# A nanobody against a ZN622/Rei1/Reh1 zinc finger protein

Our target was a ZN622/Rei1/Reh1 C2H2-type zinc finger protein from the bony vertebrates, possibly just one domain of it. The site combined helical surfaces with neighbouring loops, offering both acidic and hydrophobic side chains.

Here is the target: MDSNEEEGESDEEMEEDGADEASSASAAESASPPVGAIPITDCLFCLHHSRSLVKNVAHMTKVHSFFIPDIEYLVDLEGFIRYLGEKVGVGKICLWCNERGKSFYTTESVQAHMNDKCHCKLFTDGDAALEFADFYDFRYE

And here is the starting nanobody: QVQLVESGGGLVQPGRSLRLSCAASGYISNISRMAWYRQAPGKQRELVASILSSGRTAYADSVKGRFTISRDNGKNTVYLQMNSLKPEDTAVYYCNVGFSRYWGQGTQVTVSS

Modelled complex:
């Protein structure tokens, strides 16, 4: 249980236990982003830098016609954009082709491809939507 | 949501081999990237090898030629075959799926006489 400061004990139920056999330090220890990841304030598709995540999303919508699907159910915008920055920057993966077809070896080349082919959009048809499911909450009220 | 189950670590002598496995389960489809990282005491976590769903791989220079990453997309499982192990390969090895999203608990590999 617990930590210090706010009683927001770190998770809920907690409370002040000292033994933590389940603490996966590796997950808590990822202090650095993976090499190549595009920061959440940088555009996924070009060299533009924004002052905030929200301004970055606005830039990408306005300049690249990038629209987030089902945005009314999105509960983790920061995680979603961070994941896409890793997919493009670390994976060198076009968001629309999604590993089908041509391979890319640099971030610049996959970005050029997405702009040249108008692929600044996500492939979410069928089971591909499950890739993003943890960023959304589709429950009915 | 995603659970990663690692196996295959242990204590071995230099020059021997180990094979690590990690199966991903839960709500997961079209996993683009699976990878193995390692962290030795006092060092930062480093990428060992990665593999995309297309089969494209990347390796750290220190393991190239000795380690082979592979995956079975039907089982959402990634493997690391580690041959010609050296004492400097001693580390906790972490399974990783979804770039920075999902990490295993880590499995210890110790290479020592």

Every structure I describe was modelled, and every outcome is a prediction from those models rather than a measurement. Numbering runs sequentially along each chain, without an antibody scheme.

At the start, the nanobody's CDR1 loop lay by target D127 and L130, and CDR2 by target E99 and Y105. In CDR3, binder F99 rested against target Y83, E86, K87, V90 and G91. A script chose the substitutions, and each variant was built on and compared with the best design so far, the incumbent.

## CDR3 and the target helices

We began with R101M. This CDR3 arginine lay against target Y83 and F135 and formed a salt bridge with target D134. Incorporating R101M was predicted to reduce affinity sharply. The variant could not be placed on the target with confidence. Methionine can mimic arginine's hydrocarbon stem, so the missing charged tip was the likely problem.

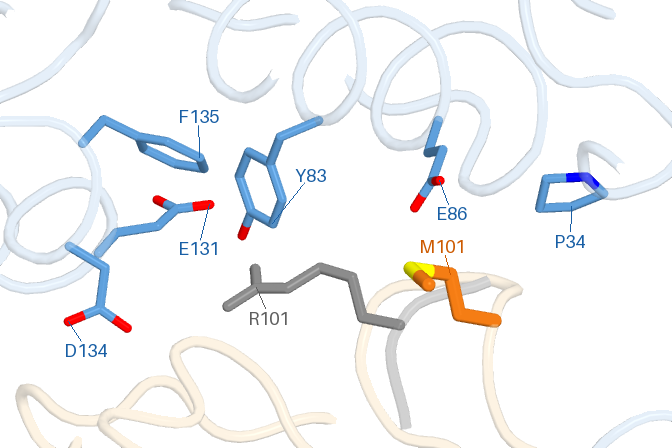
R101M, with the old side chain in gray, the new one in orange, and target residues including Y83, D134 and F135 in blue. The close-ups each come from a single predicted structure, whose polar contacts are dashed; the discussion ignores those that don't recur across predictions.

Next door, S100G removed a serine that touched target P34 and hydrogen-bonded to target E86 through both backbone and side chain. The prediction classed it as strongly affinity-reducing. Again, no reliable arrangement emerged. Glycine has no hydroxyl to offer the glutamate, which probably explained the loss.

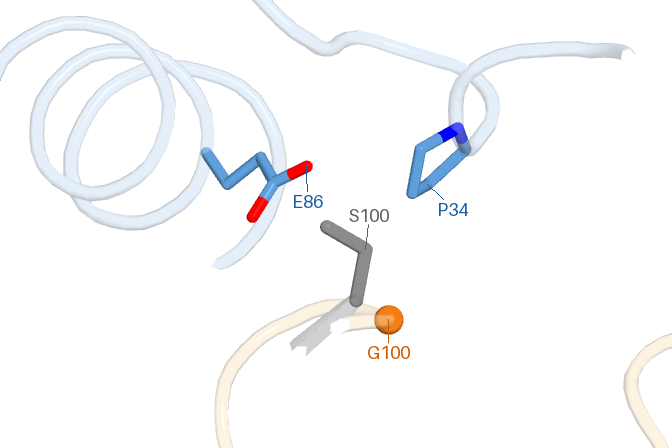
S100G laid onto the earlier design's pose, beside target P34 and E86.

## CDR2 and target E99

S53G removed a CDR2 serine whose backbone and side chain both hydrogen-bonded to target E99. So, S53G versus the incumbent: the variant was predicted to bind tighter, and it was carried forward. The backbone bond survived, and the nanobody shifted, bringing its Y27 against target L130 and its S29 and I31 against target E131. A smaller, more flexible residue may have let CDR1 settle onto the target.

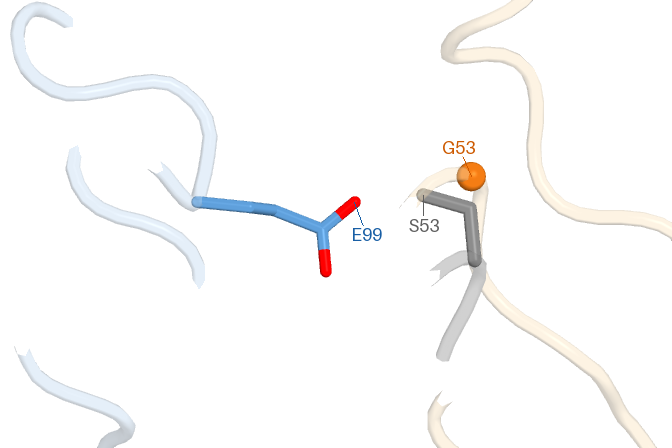
S53G beside target E99.

Now consider L52R, at a binder leucine that leaned on target I93 and E99. It worsened predicted binding. The arginine kept both contacts, adding a salt bridge to target E99 and a hydrogen bond to the backbone of target G91. But the nanobody moved, and its G53 lost the backbone bond to target E99. Fitting the longer side chain apparently cost more than the new bonds repaid.

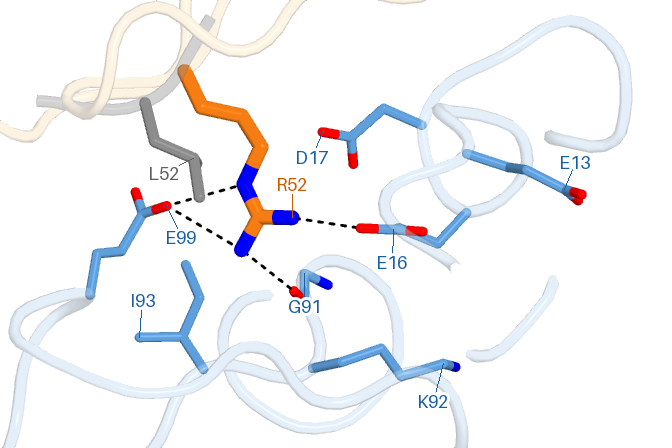
L52R among target residues including G91, I93 and E99.

## CDR3 at target E86

S100L replaced the binder serine that held target E86 by backbone and side-chain hydrogen bonds. Introducing leucine was expected to cut affinity severely. The nanobody adopted a different pose, where L100 had no stable partner. Like glycine, leucine lacks a hydroxyl, suggesting that this group helped anchor the loop.

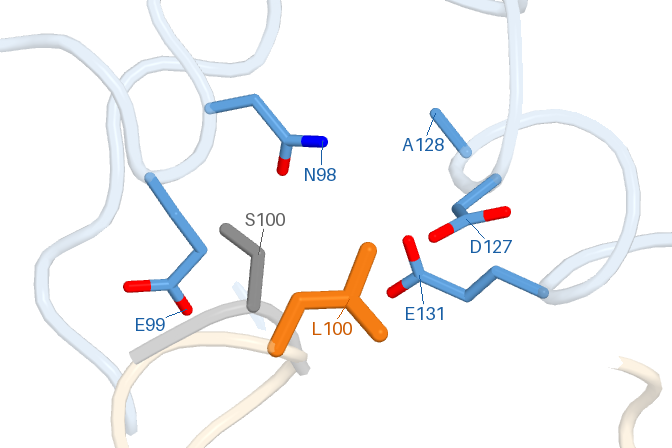
S100L with the old binder laid onto the new pose, near target N98, E99, D127, A128 and E131.

## Contacts along CDR1 and CDR2

S29A changed a CDR1 serine that sat against target E131. Its computed classification was affinity-enhancing, so the incumbent became S53G+S29A. The pose shifted, and alanine only grazed target L130 and E131. Those contacts did not explain the gain.

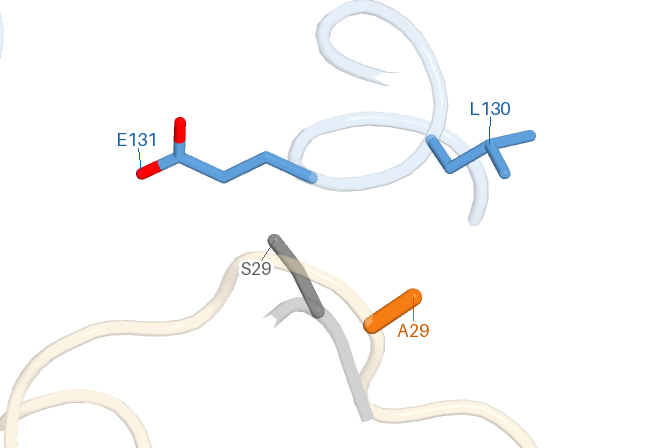
S29A beside target L130 and E131.

In CDR2, R56S shortened an arginine that lay on target Y105 and hydrogen-bonded to the backbones of target G91 and F104. Against the incumbent, this variant was predicted to bind far more weakly. Serine merely brushed target S103, and as the nanobody shifted, its S54 lost its hydrogen bonds to target E99. Arginine's reach probably braced the whole loop.

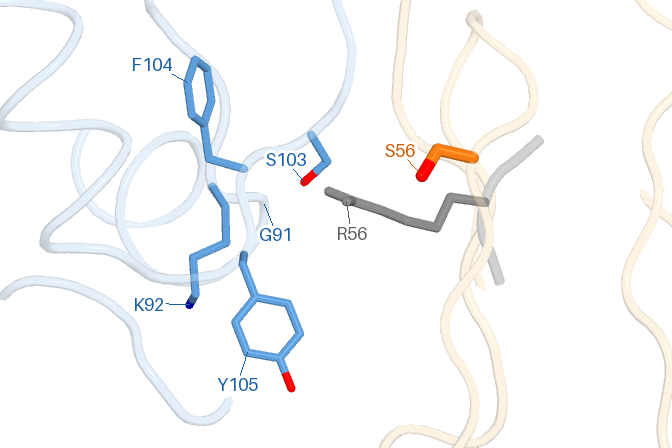
R56S with target G91, K92, S103, F104 and Y105.

## CDR3 at target D134

Take Y102G, which removed a binder tyrosine hydrogen-bonded to target D134. It made modelled binding much worse. The nanobody sat differently, with no lasting contact from G102. Either the ring or its hydroxyl could have been what mattered.

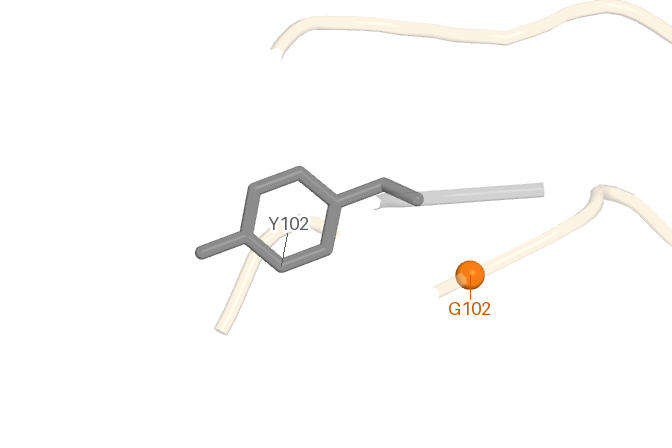
Y102G with the old binder laid onto the new pose and no target residue close enough to draw.

Y102H exchanged that same partner of target D134 for a smaller polar ring. Incorporating it was predicted to lower affinity greatly. The modelling found no trustworthy placement. Histidine can donate a hydrogen bond, but perhaps could not reach as far as tyrosine's hydroxyl.

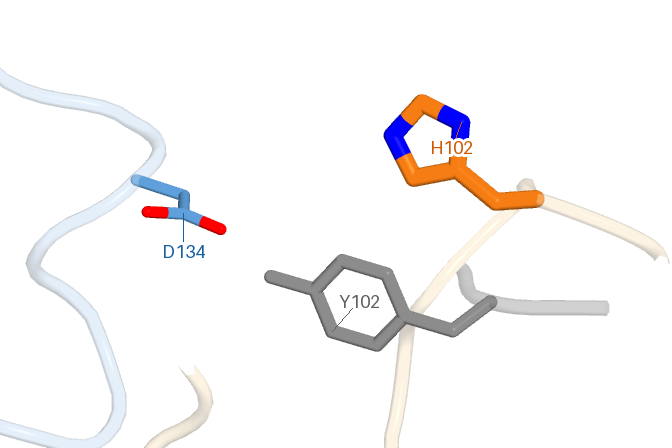
Y102H laid onto the earlier design's pose, beside target D134.

## The loops facing target E99 and D127

G53Y put a large ring on the CDR2 glycine, which by then only skimmed target E99. The predicted verdict was strongly affinity-reducing. The nanobody took another pose, with Y53 just reaching target A31. Since glycine had also beaten serine, this position seemed to favor minimal bulk or a flexible backbone.

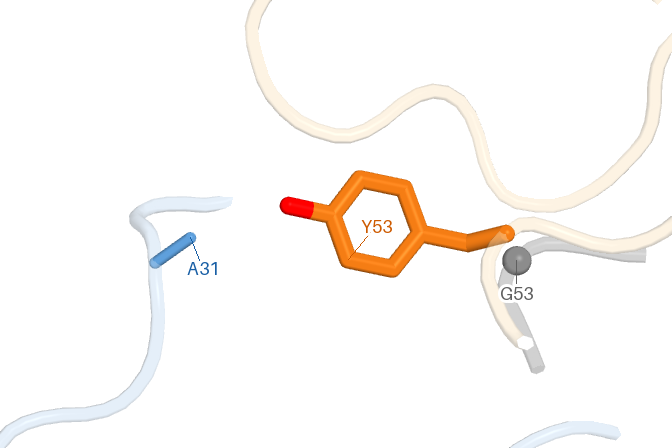
G53Y with the old binder laid onto the new pose, near target A31.

In CDR1, N30L replaced an asparagine hydrogen-bonded to the backbone of target D127. Set beside the incumbent, the variant was expected to bind more weakly. Leucine made no consistent contact, although in the shifted pose binder Q1 gained a backbone hydrogen bond to target D134. Leucine is close to asparagine in size, so the lost amide was the likely cause.

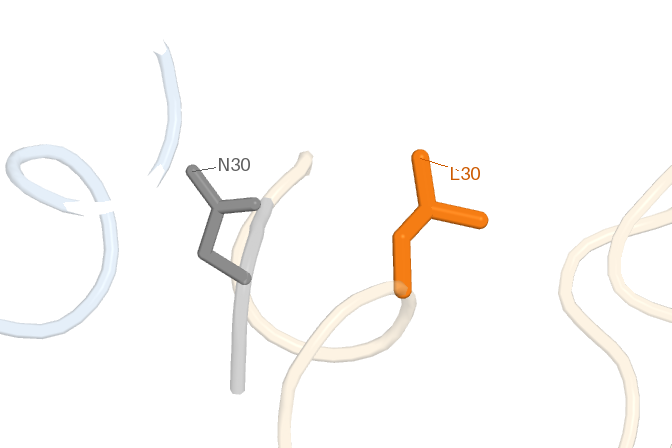
N30L with the old binder laid onto the new pose and no target residue within drawing range.

Then consider L52W, at the CDR2 leucine that now lightly touched target G91 and E99. It worsened predicted binding considerably. Tryptophan pressed against target G91 and I93, and the pose shifted. As with arginine, a larger residue gained local contacts but may have displaced the rest of the interface.

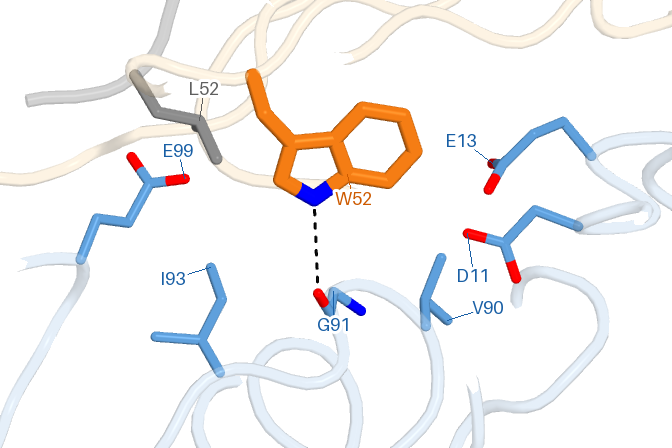
L52W among target residues including V90, G91, I93 and E99.

## The polar groups of CDR3

R101I replaced the binder arginine that still lay against target Y83 and F135, and now hydrogen-bonded to the backbone of target E131. Incorporating isoleucine was predicted to reduce affinity steeply. No dependable pose emerged. Together with methionine, this suggested that hydrophobic contact could not replace arginine's polar tip, whichever partner it found.

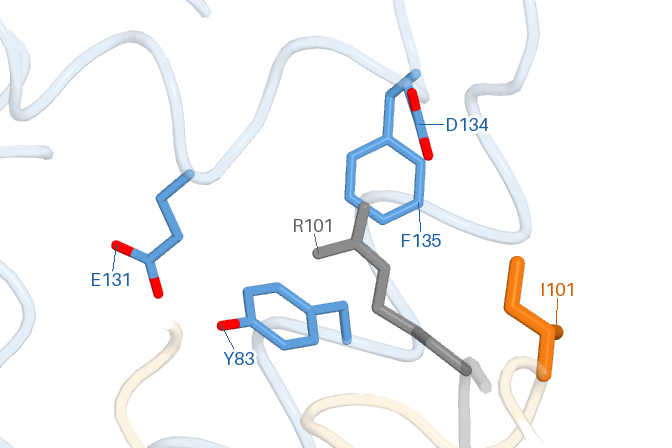
R101I laid onto the earlier design's pose, with target Y83, E131, D134 and F135.

S100L came up again, now with S29A present and the binder serine still bonded to target E86. It was classed as strongly affinity-reducing in the prediction. In a different pose, leucine made only glancing contact with target E131, again pointing to a need for the hydroxyl.

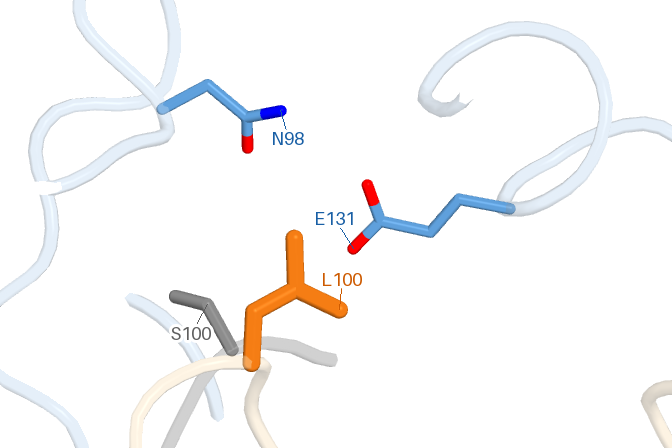
S100L with the old binder laid onto the new pose, near target N98 and E131.

Y102F kept the binder's ring and removed only the hydroxyl from the tyrosine bonded to target D134. So, Y102F versus the incumbent: the variant was computed to bind far more weakly. The pose changed, and F102 found no steady partner. Glycine, histidine and phenylalanine all lack that hydroxyl, and this variant implicated it most directly.

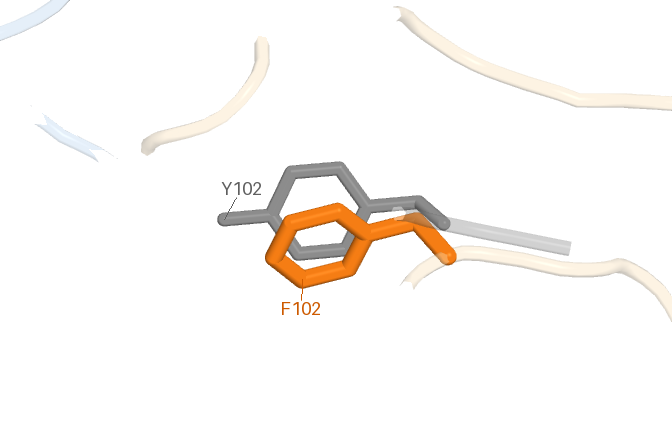
Y102F with the old binder laid onto the new pose and no target residue near enough to show.

## The whole interface

The best design was S53G+S29A, with a confidently modelled interface and predicted binding far better than at the start.

Its sequence was: QVQLVESGGGLVQPGRSLRLSCAASGYIANISRMAWYRQAPGKQRELVASILGSGRTAYADSVKGRFTISRDNGKNTVYLQMNSLKPEDTAVYYCNVGFSRYWGQGTQVTVSS

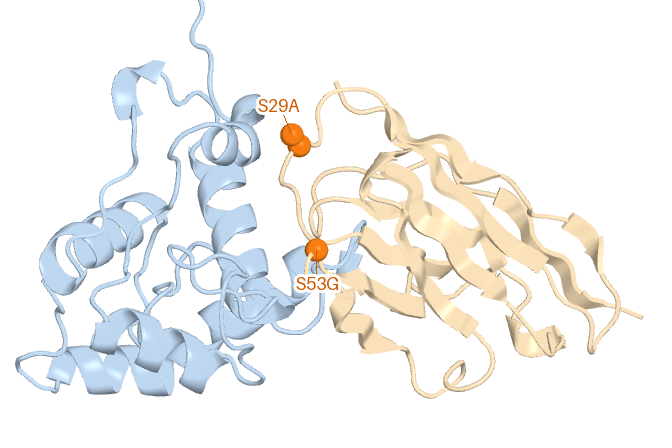
The final complex, with the target in pale blue, the binder in pale orange, and the S53G and S29A substitutions as orange spheres.

So what did this target want? In CDR3, the predictions favored serine at 100 for target E86, arginine at 101 lying on target Y83 and F135 with its tip free to bond, and tyrosine at 102 for target D134. Binder F99 kept its broad packing against the target helix, though it was never varied.

Elsewhere, they favored a long arginine at binder 56, bridging the backbones of target G91 and F104, and asparagine at binder 30 for the backbone of target D127. Binder S32 and S54 bonded to target E99, and binder Y27 rested on target L130, all untested. Small residues did best at binder 29 and 53, and leucine at 52.

The predictions argued against adding bulk at binder 52 or 53, even when it bought new contacts, and against stripping the hydrogen-bonding groups from binder 30, 56, 100, 101 or 102.